# Case Study: A Nanobody Against a SnoaL-like Domain

The target is a SnoaL-like domain-containing protein from Cyanobacteriota.

Target sequence: MSKIDLVKKAFELVEANNVDDYIKGFTEDAIYKISNLDPVIGPAAIKEFAAPIMDNFTSVTHDIKNMWEQGDIVFAEMIVVYNRKDGKSFDIPALDIIEFEGDKVKKLQSFIDVSPIFA

Starting binder, a nanobody, with residues numbered sequentially along the chain: QVQLVESGGGLVRPGGSLRLSCAASGSIQVILAMGWYRQAPGKQRELVARIRGLIVTDYADSVKGRFTISRDNAKNAVYLQMNSLKPEDTAVYYCNARIYTRSIRDYWGQGTQVTVSS

Predicted structure:
């Protein structure tokens, strides 16, 4: 399975709100860097960070525009569509840079302005 | 440093109402959950009401329909509107927040007494 295919599978797990299987794809010391926030380190912390936020949405979908792979790094350019449980919807441009160690994510950095979903 | 500042407790007759307030201040990057627990003498602390993320609420069965939690995101604050108060609601009420700063940590207020009595 290519690293691009692994990233697509990871996006499917996020879209299914399957946080438990999602975090299995990370190394134990993985770096999860979202926007200007300080990094979240490791699968357990990633779950504690992501799960309560994800519970606010009826859906989150990744409208992938481009992907490419260079060595152990995958780039994913997309629009992330957030449908919040109160009926509000947000289309947000994002670029993910995903560094692999073997078949596991060692670092995920998301360049995304999530401020609208918190307004 | 994160601090939680609580207010709004007091003495009220059965059937009365109170509104609790809690505001978080300090170095806050993300508030993951914020809400209220209570502890009566000789009992364990129990969840009363909580907002997870932005809008998802959890309520103890004993307070559903009587208590309403709300949040002011601009002020990093939550409010607990307590209506139709009963003697069994008598407890110390503690604000709790699970906050990401450089790590994910739970923060607790000092507690505010709510007494429901004739």
């Amino acid at each position: 399975m290519s690293k691009i295919d692994l990233v697509k599978k990871a996006f499917e797990l996020v879209e299914a709100n399957n946080v438990d299987d999602y975090i299995k794809g990370f190394t134990e010391d993985a770096i999860y860097k979202i926007s200007n926030l300080d990094p979240v380190i490791g699968p357990a912390a990633i779950k504690e960070f992501a799960a309560p936020i994800m519970d606010n949405f009826t859906s989150v979908t990744h409208d992938i525009k481009n992907m490419w792979e260079q060595g152990d790094i995958v780039f994913a350019e997309m629009i992330v569509v957030y449908n919040r449980k109160d009926g509000k919807s947000f289309d947000i441009p994002a670029l993910d840079i995903i560094e692999f160690e073997g078949d596991k994510v060692k670092k995920l950095q998301s360049f995304i302005d999530v401020s609208p979903i918190f307004a | 440093q994160v601090q939680l500042v609580e207010s709004g407790g007091g003495l009220v007759r059965p059937g009365g109402s109170l509104r609790l307030s809690c505001a978080a201040s300090g170095s806050i990057q993300v508030i993951l959950a914020m809400g209220w627990y209570r502890q009566a003498p000789g009992k364990q602390r129990e969840l009363v009401a909580r907002i997870r993320g932005l809008i998802v609420t959890d309520y103890a069965d004993s307070v559903k329909g009587r208590f309403t939690i709300s949040r002011d995101n601009a002020k990093n604050a939550v409010y607990l509107q307590m209506n139709s108060l009963k003697p069994e609601d008598t407890a110390v009420y503690y604000c709790n927040a699970r906050i990401y700063t450089r790590s994910i940590r739970d923060y607790w207020g000092q507690g505010t007494q709510v007494t429901v009595s004739s």

No binding was measured for this document: the structures, and every effect described, are computed predictions.

## 1. Trial 1: p.Gln29Ala

The sequence containing p.Gln29Ala was predicted to bind the target more loosely than the starting binder, which stayed the current lead. Gln29 lies in the binder's CDR1. Its side chain hydrogen-bonded to both the backbone and the side chain of the target's Asp38, and it lay against Leu37 in the same loop. The model could not place Ala29 reliably, so its contacts cannot be read. Alanine's small, nonpolar side chain cannot form those hydrogen bonds, which probably accounts for the loss.

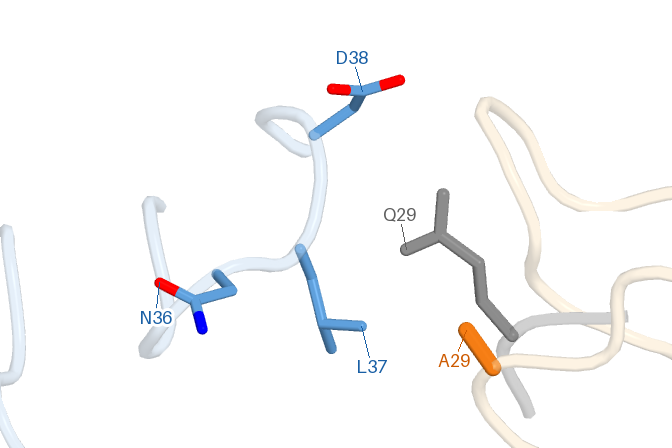
Close-up of p.Gln29Ala, with the old side chain in gray, the new one in orange, and target residues Asn36, Leu37 and Asp38 in blue. Dashes in these pictures mark polar contacts in a single prediction; the text goes by what most predictions agree on, which may be fewer bonds.

## 2. Trial 2: p.Arg102Lys

Entry — p.Arg102Lys, binder against the target: predicted to be no change from the current lead, which was kept. Arg102 belongs to the binder's CDR3 and made only slight contact with the target's Asp38. Lys102 did much the same. Both side chains are positively charged, so the substitution probably altered little that Asp38 could sense.

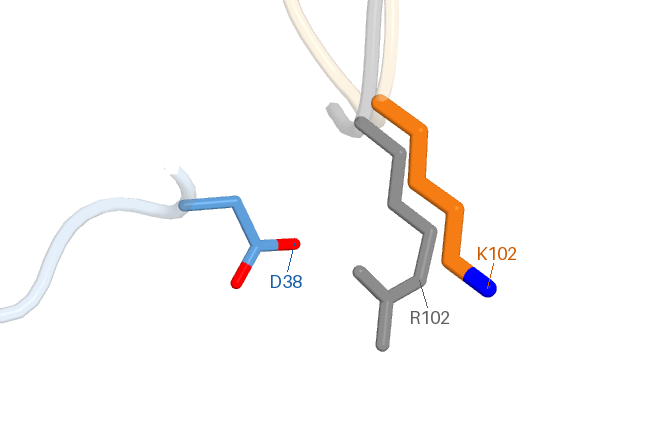
Close-up of p.Arg102Lys, with target residue Asp38.

## 3. Trial 3: p.Arg98Trp

With p.Arg98Trp applied to the binder, binding was predicted to go down, and the current lead was retained. Arg98, also in CDR3, sat near the target's helical Glu48 but touched it only lightly. Trp98 had no dependable modelled position, so what replaced that contact is unknown. One possible reason is that tryptophan's bulk is hard to accommodate here.

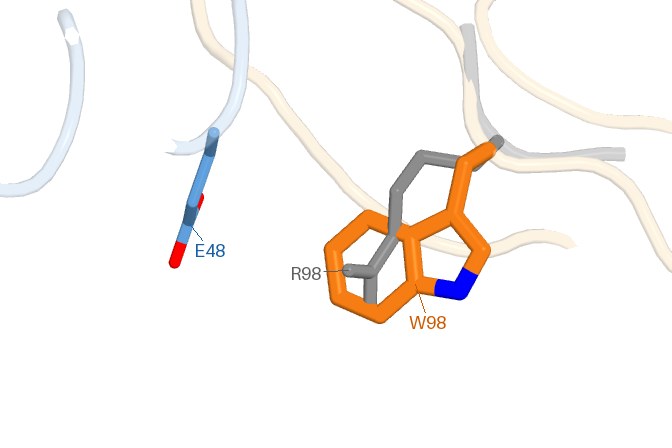
Close-up of p.Arg98Trp, with target residue Glu48.

## 4. Trial 4: p.Gly53Asp

The sequence containing p.Gly53Asp was predicted to bind the target more loosely, and the current lead did not change. Gly53 is in the binder's CDR2, where it lightly touched Pro52 and Asn56 on a target helix. The placement of Asp53 was too uncertain to interpret. Glycine has no side chain beyond a hydrogen, so the added size and charge of aspartate may be what this close spot tolerates poorly.

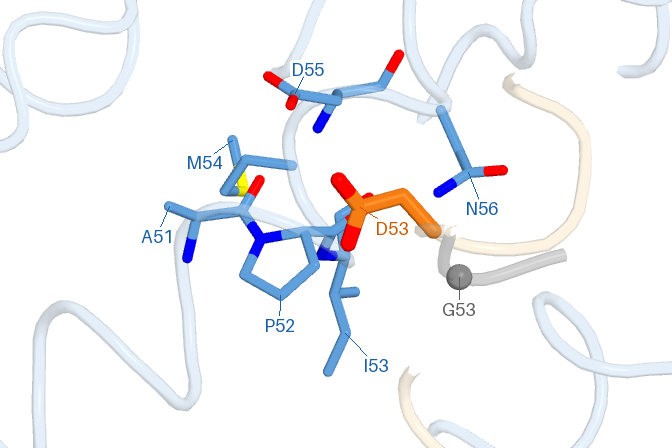
Close-up of p.Gly53Asp, the variant laid onto the earlier design's pose, with target residues Ala51, Pro52, Ile53, Met54, Asp55 and Asn56.

## 5. Trial 5: p.Leu54Ile

Entry — p.Leu54Ile, binder against the target: predicted to be a large improvement on the current lead, whose place it took. Residue 54 is in CDR2. In the model, Leu54 used its backbone to hydrogen-bond to the target's Asn56, while its side chain rested on Phe118. Ile54 kept both contacts and also lay against Asn56, Phe57, Arg84 and Ile117. Leucine and isoleucine are equally large and equally greasy, so the gain probably came from the different shape of the side chain, which met more of the target's surface.

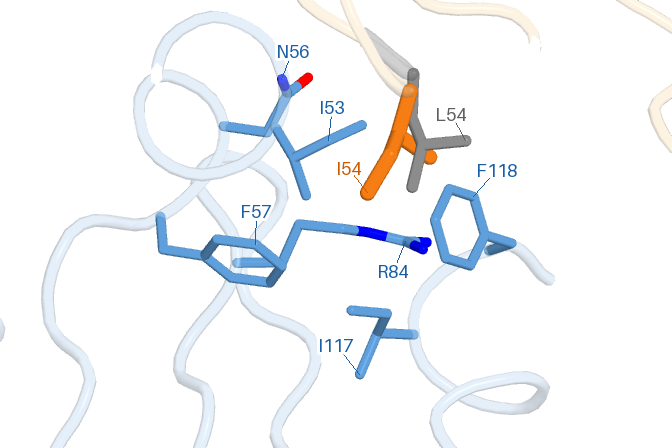
Close-up of p.Leu54Ile, with target residues Ile53, Asn56, Phe57, Arg84, Ile117 and Phe118.

## 6. Trial 6: p.Arg98Thr

With p.Arg98Thr applied to the binder, now carrying Ile54, binding was predicted to stay flat. The substitution was not carried forward. In this lead, Arg98 formed a salt bridge with the target's Glu48. Thr98, shorter and uncharged, held no lasting contact with the target. The salt bridge therefore appears to contribute little overall. That also suggests that the loss of charge alone does not explain the poorer prediction for tryptophan at this position.

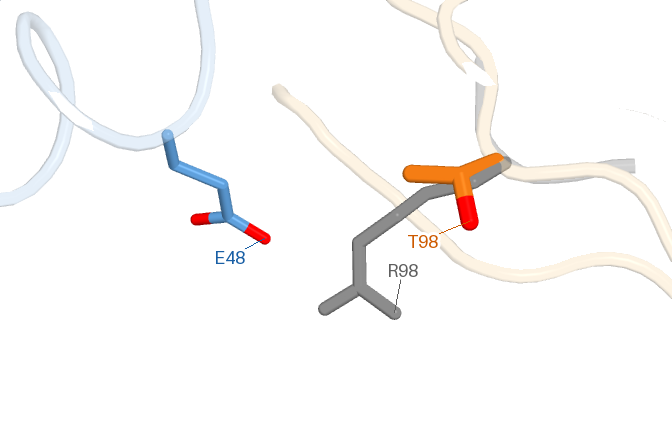
Close-up of p.Arg98Thr, with target residue Glu48.

## 7. Trial 7: p.Tyr100Lys

The sequence containing p.Tyr100Lys was predicted to bind the target much more loosely, so the current lead stood. Tyr100, in CDR3, lay against the target's Asp38, Val40 and Phe49, and its side chain hydrogen-bonded to the backbone of Asp38 and Pro39. No reliable position was found for Lys100. Lysine is charged and has no aromatic ring, which makes it a poor substitute beside Val40 and Phe49; the nearby negative charge of Asp38 evidently did not compensate.

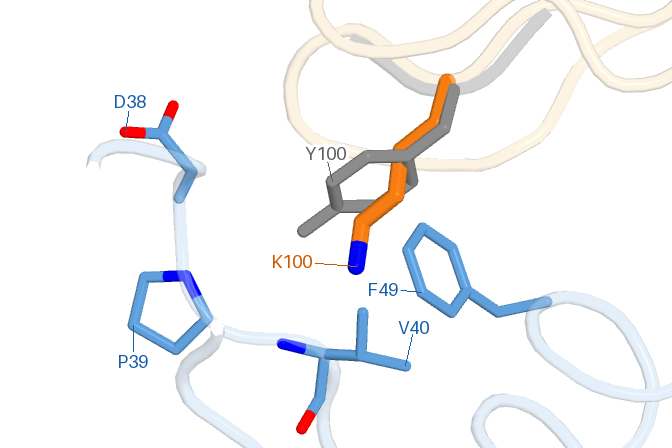
Close-up of p.Tyr100Lys, the variant laid onto the earlier design's pose, with target residues Asp38, Pro39, Val40 and Phe49.

## 8. Trial 8: p.Gln29Ile

Entry — p.Gln29Ile, binder against the target: predicted to be a large regression from the current lead, which remained in place. Gln29 still hydrogen-bonded to the backbone and side chain of the target's Asp38 and rested on Leu37 and Asp38. Ile29 kept no stable contact. Like alanine, isoleucine cannot supply the polar group that Asp38 engages, and its greasy surface probably suits this spot no better, even with Leu37 close by.

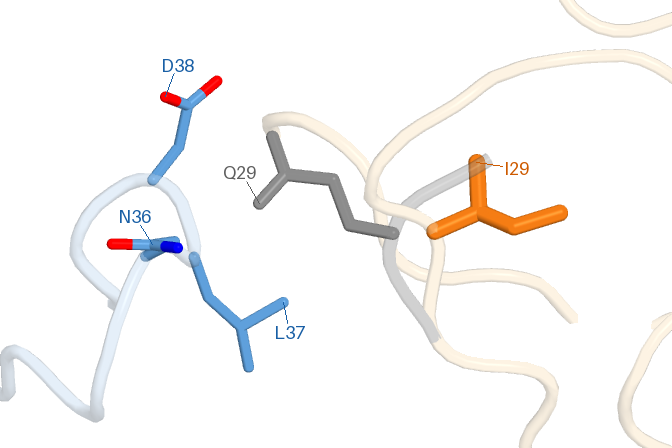
Close-up of p.Gln29Ile, with target residues Asn36, Leu37 and Asp38.

## 9. Trial 9: p.Tyr100Phe

With p.Tyr100Phe applied to the binder, binding was predicted to go up, and this version became the current lead. The substitution removes only tyrosine's hydroxyl group. The side-chain hydrogen bonds to the backbone of the target's Asp38 and Pro39 disappeared, yet Phe100 still lay against Asp38, Val40 and Phe49. This suggests that the aromatic ring matters more here than those hydrogen bonds. The contacts show why the hydroxyl could be spared, but not why losing it helped.

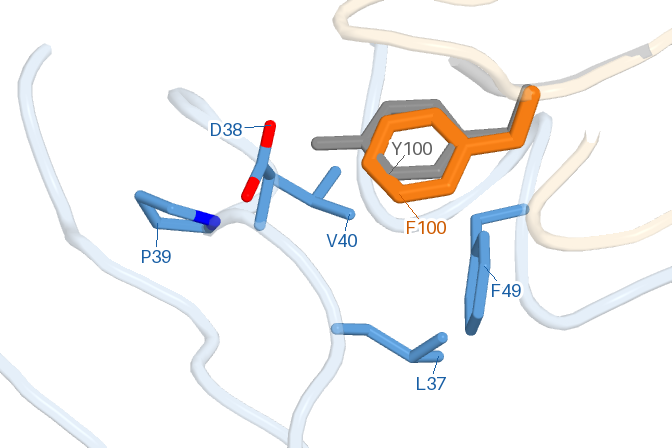
Close-up of p.Tyr100Phe, with target residues Leu37, Asp38, Pro39, Val40 and Phe49.

## 10. Trial 10: p.Phe100His

The sequence containing p.Phe100His was predicted to bind the target with unchanged tightness, and Phe100 was kept. His100 still rested on the target's Phe49 and gained a side-chain hydrogen bond to the backbone of Asp38, but it gave up its packing against Asp38 and Val40. Elsewhere, Gln29 lost its hydrogen bond to the Asp38 side chain, and Arg102 lost a salt bridge with the same residue. Histidine is aromatic but more polar than phenylalanine, so these gains and losses may roughly have cancelled.

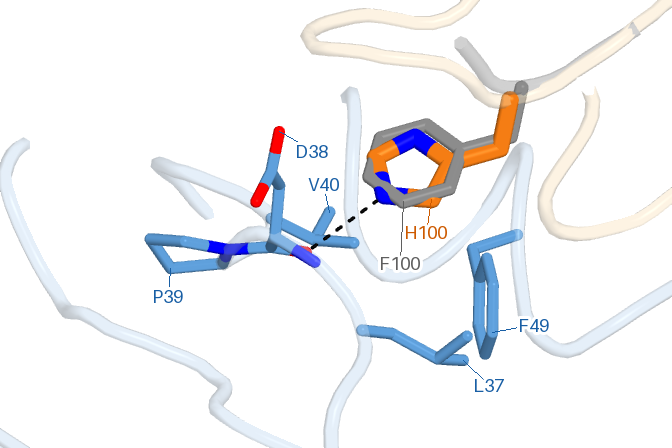
Close-up of p.Phe100His, with target residues Leu37, Asp38, Pro39, Val40 and Phe49.

## 11. Trial 11: p.Leu32Val

Entry — p.Leu32Val, binder against the target: predicted to be a regression from the current lead, which was unchanged. Leu32, in CDR1, covered the target's Phe49, Pro52 and Ile53, a greasy stretch of helix. Val32 reached only Pro52. Arg102 also lost its salt bridge with Asp38. Valine is greasy too, but smaller, so the likely reason is that it fills less of the space beside the helix.

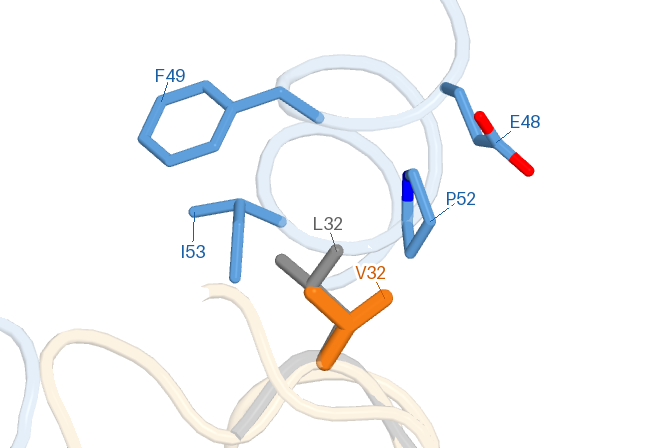
Close-up of p.Leu32Val, with target residues Glu48, Phe49, Pro52 and Ile53.

## 12. Trial 12: p.Ala33Tyr

With p.Ala33Tyr applied to the binder, binding was predicted to go up, and the substitution was carried into a new current lead. Ala33, in CDR1, had no stable contact with the target. Tyr33 rested on Pro52. The binder's Arg52 also came to lie against Pro52 and Asp55, while Ile54 lost its contact with Arg84. A large aromatic side chain probably helps by covering a proline that alanine was too small to reach.

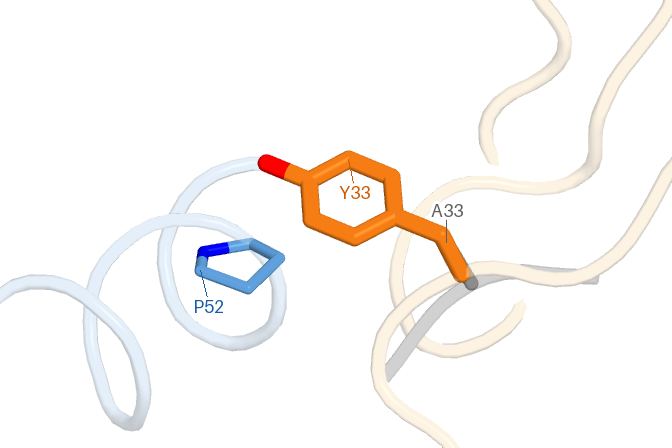
Close-up of p.Ala33Tyr, with target residue Pro52.

## 13. Trial 13: p.Tyr33Arg

The sequence containing p.Tyr33Arg was predicted to bind the target more loosely, and Tyr33 stayed in the current lead. Arg33 made no lasting contact, and Arg52 no longer lay against Pro52 and Asp55. The framework residue Arg71 gained a side-chain hydrogen bond to the backbone of the target's Phe118, evidently not enough to compensate. Arginine is also long, so size alone does not seem to suffice here; the aromatic ring is the likelier asset.

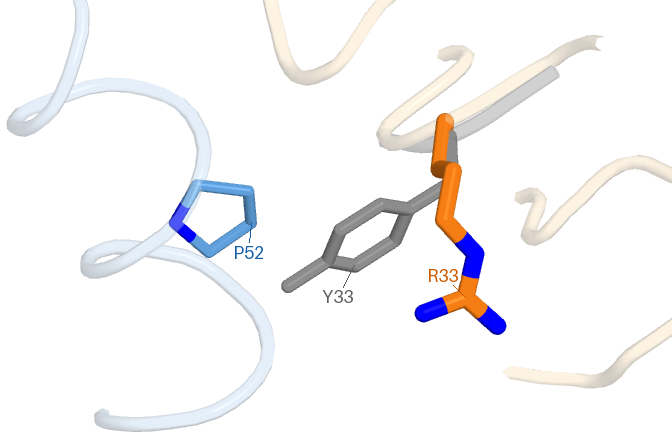
Close-up of p.Tyr33Arg, with target residue Pro52.

## 14. Trial 14: p.Arg102His

Entry — p.Arg102His, binder against the target: predicted to be no change from the current lead, which was kept. Arg102 only grazed the target's Asp38 and Pro39 in this version. His102 formed a hydrogen bond to Asp38, yet the prediction did not improve. The contacts do not explain why the new bond brought no benefit.

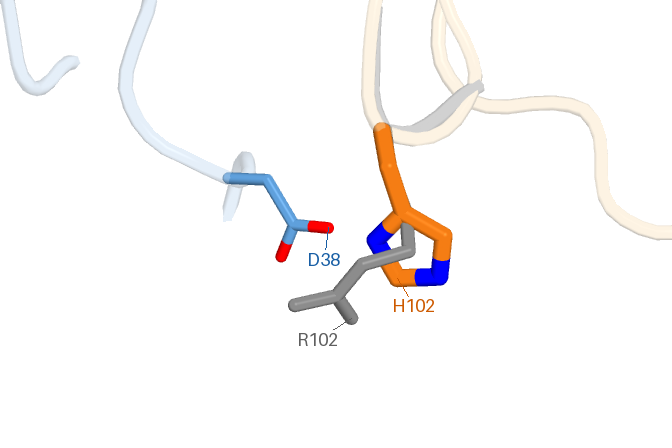
Close-up of p.Arg102His, with target residue Asp38.

## 15. Trial 15: p.Arg52Lys

With p.Arg52Lys applied to the binder, binding was predicted to stay flat, and Arg52 was retained. Arg52, in CDR2, formed a salt bridge with the target's Asp55, lay against Pro52 and Asp55, and hydrogen-bonded to Asn56 through its backbone. Lys52 preserved all of this. Ile54 regained contact with Arg84, and Arg71 gained a hydrogen bond to the backbone of Phe118, without a visible benefit. The shared positive charge probably explains why the two residues were interchangeable.

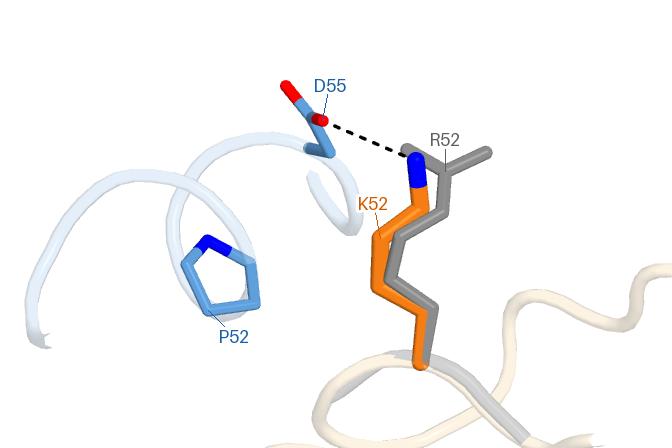
Close-up of p.Arg52Lys, with target residues Pro52 and Asp55.

## 16. Trial 16: p.Arg102Phe

The sequence containing p.Arg102Phe was predicted to bind the target with unchanged tightness, and the current lead stayed as it was. Phe102 touched the target's Asp38 as lightly as Arg102 had. Since even the loss of the positive charge made no difference, this position probably has little influence on binding.

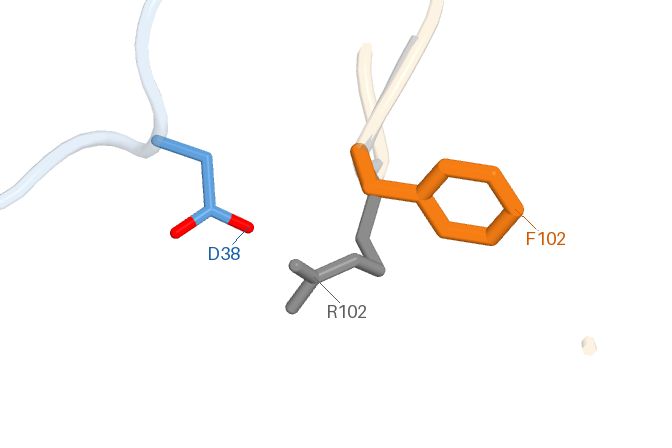
Close-up of p.Arg102Phe, with target residue Asp38.

## The final design

The best design overall was the lead established in Trial 12, which carries p.Ala33Tyr + p.Leu54Ile + p.Tyr100Phe. It was predicted to bind far better than the starting binder.

Final binder sequence: QVQLVESGGGLVRPGGSLRLSCAASGSIQVILYMGWYRQAPGKQRELVARIRGIIVTDYADSVKGRFTISRDNAKNAVYLQMNSLKPEDTAVYYCNARIFTRSIRDYWGQGTQVTVSS

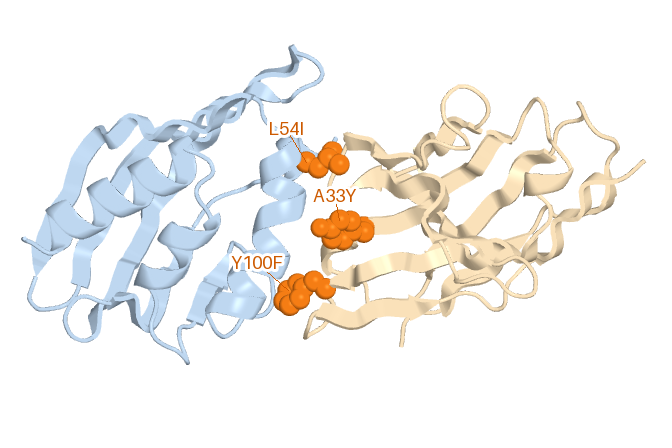
The whole final complex, with the target in pale blue, the binder in pale orange, and the side chains that differ from the start as orange spheres.

## What this target wants from a binder

The predictions favor a binder that covers the greasy helical surface around Phe49, Pro52 and Ile53 and also engages the neighboring Asp38 loop and the Ile117–Phe118 end of the chain.

Position 54 favors isoleucine over leucine, the only alternative tried. Position 100 favors an aromatic side chain: phenylalanine was preferred to tyrosine, histidine matched phenylalanine, and lysine did badly. Position 33 favors tyrosine over both alanine and arginine, and position 32 favors leucine over the smaller valine.

Polar chemistry matters at selected points. Position 29 favors glutamine, which can hydrogen-bond to Asp38; alanine and especially isoleucine are best avoided. Position 52 accepts arginine or lysine, either of which can pair with Asp55, although no uncharged residue was tested there.

Position 53 is best left as glycine rather than aspartate. Position 98 tolerates threonine in place of arginine, but tryptophan looks unfavorable. Position 102 accepted every substitution tried, so it offers freedom more than affinity. The broader lesson is that a new hydrogen bond or salt bridge does not guarantee a better prediction: on this surface, well-fitted greasy and aromatic contacts brought the gains.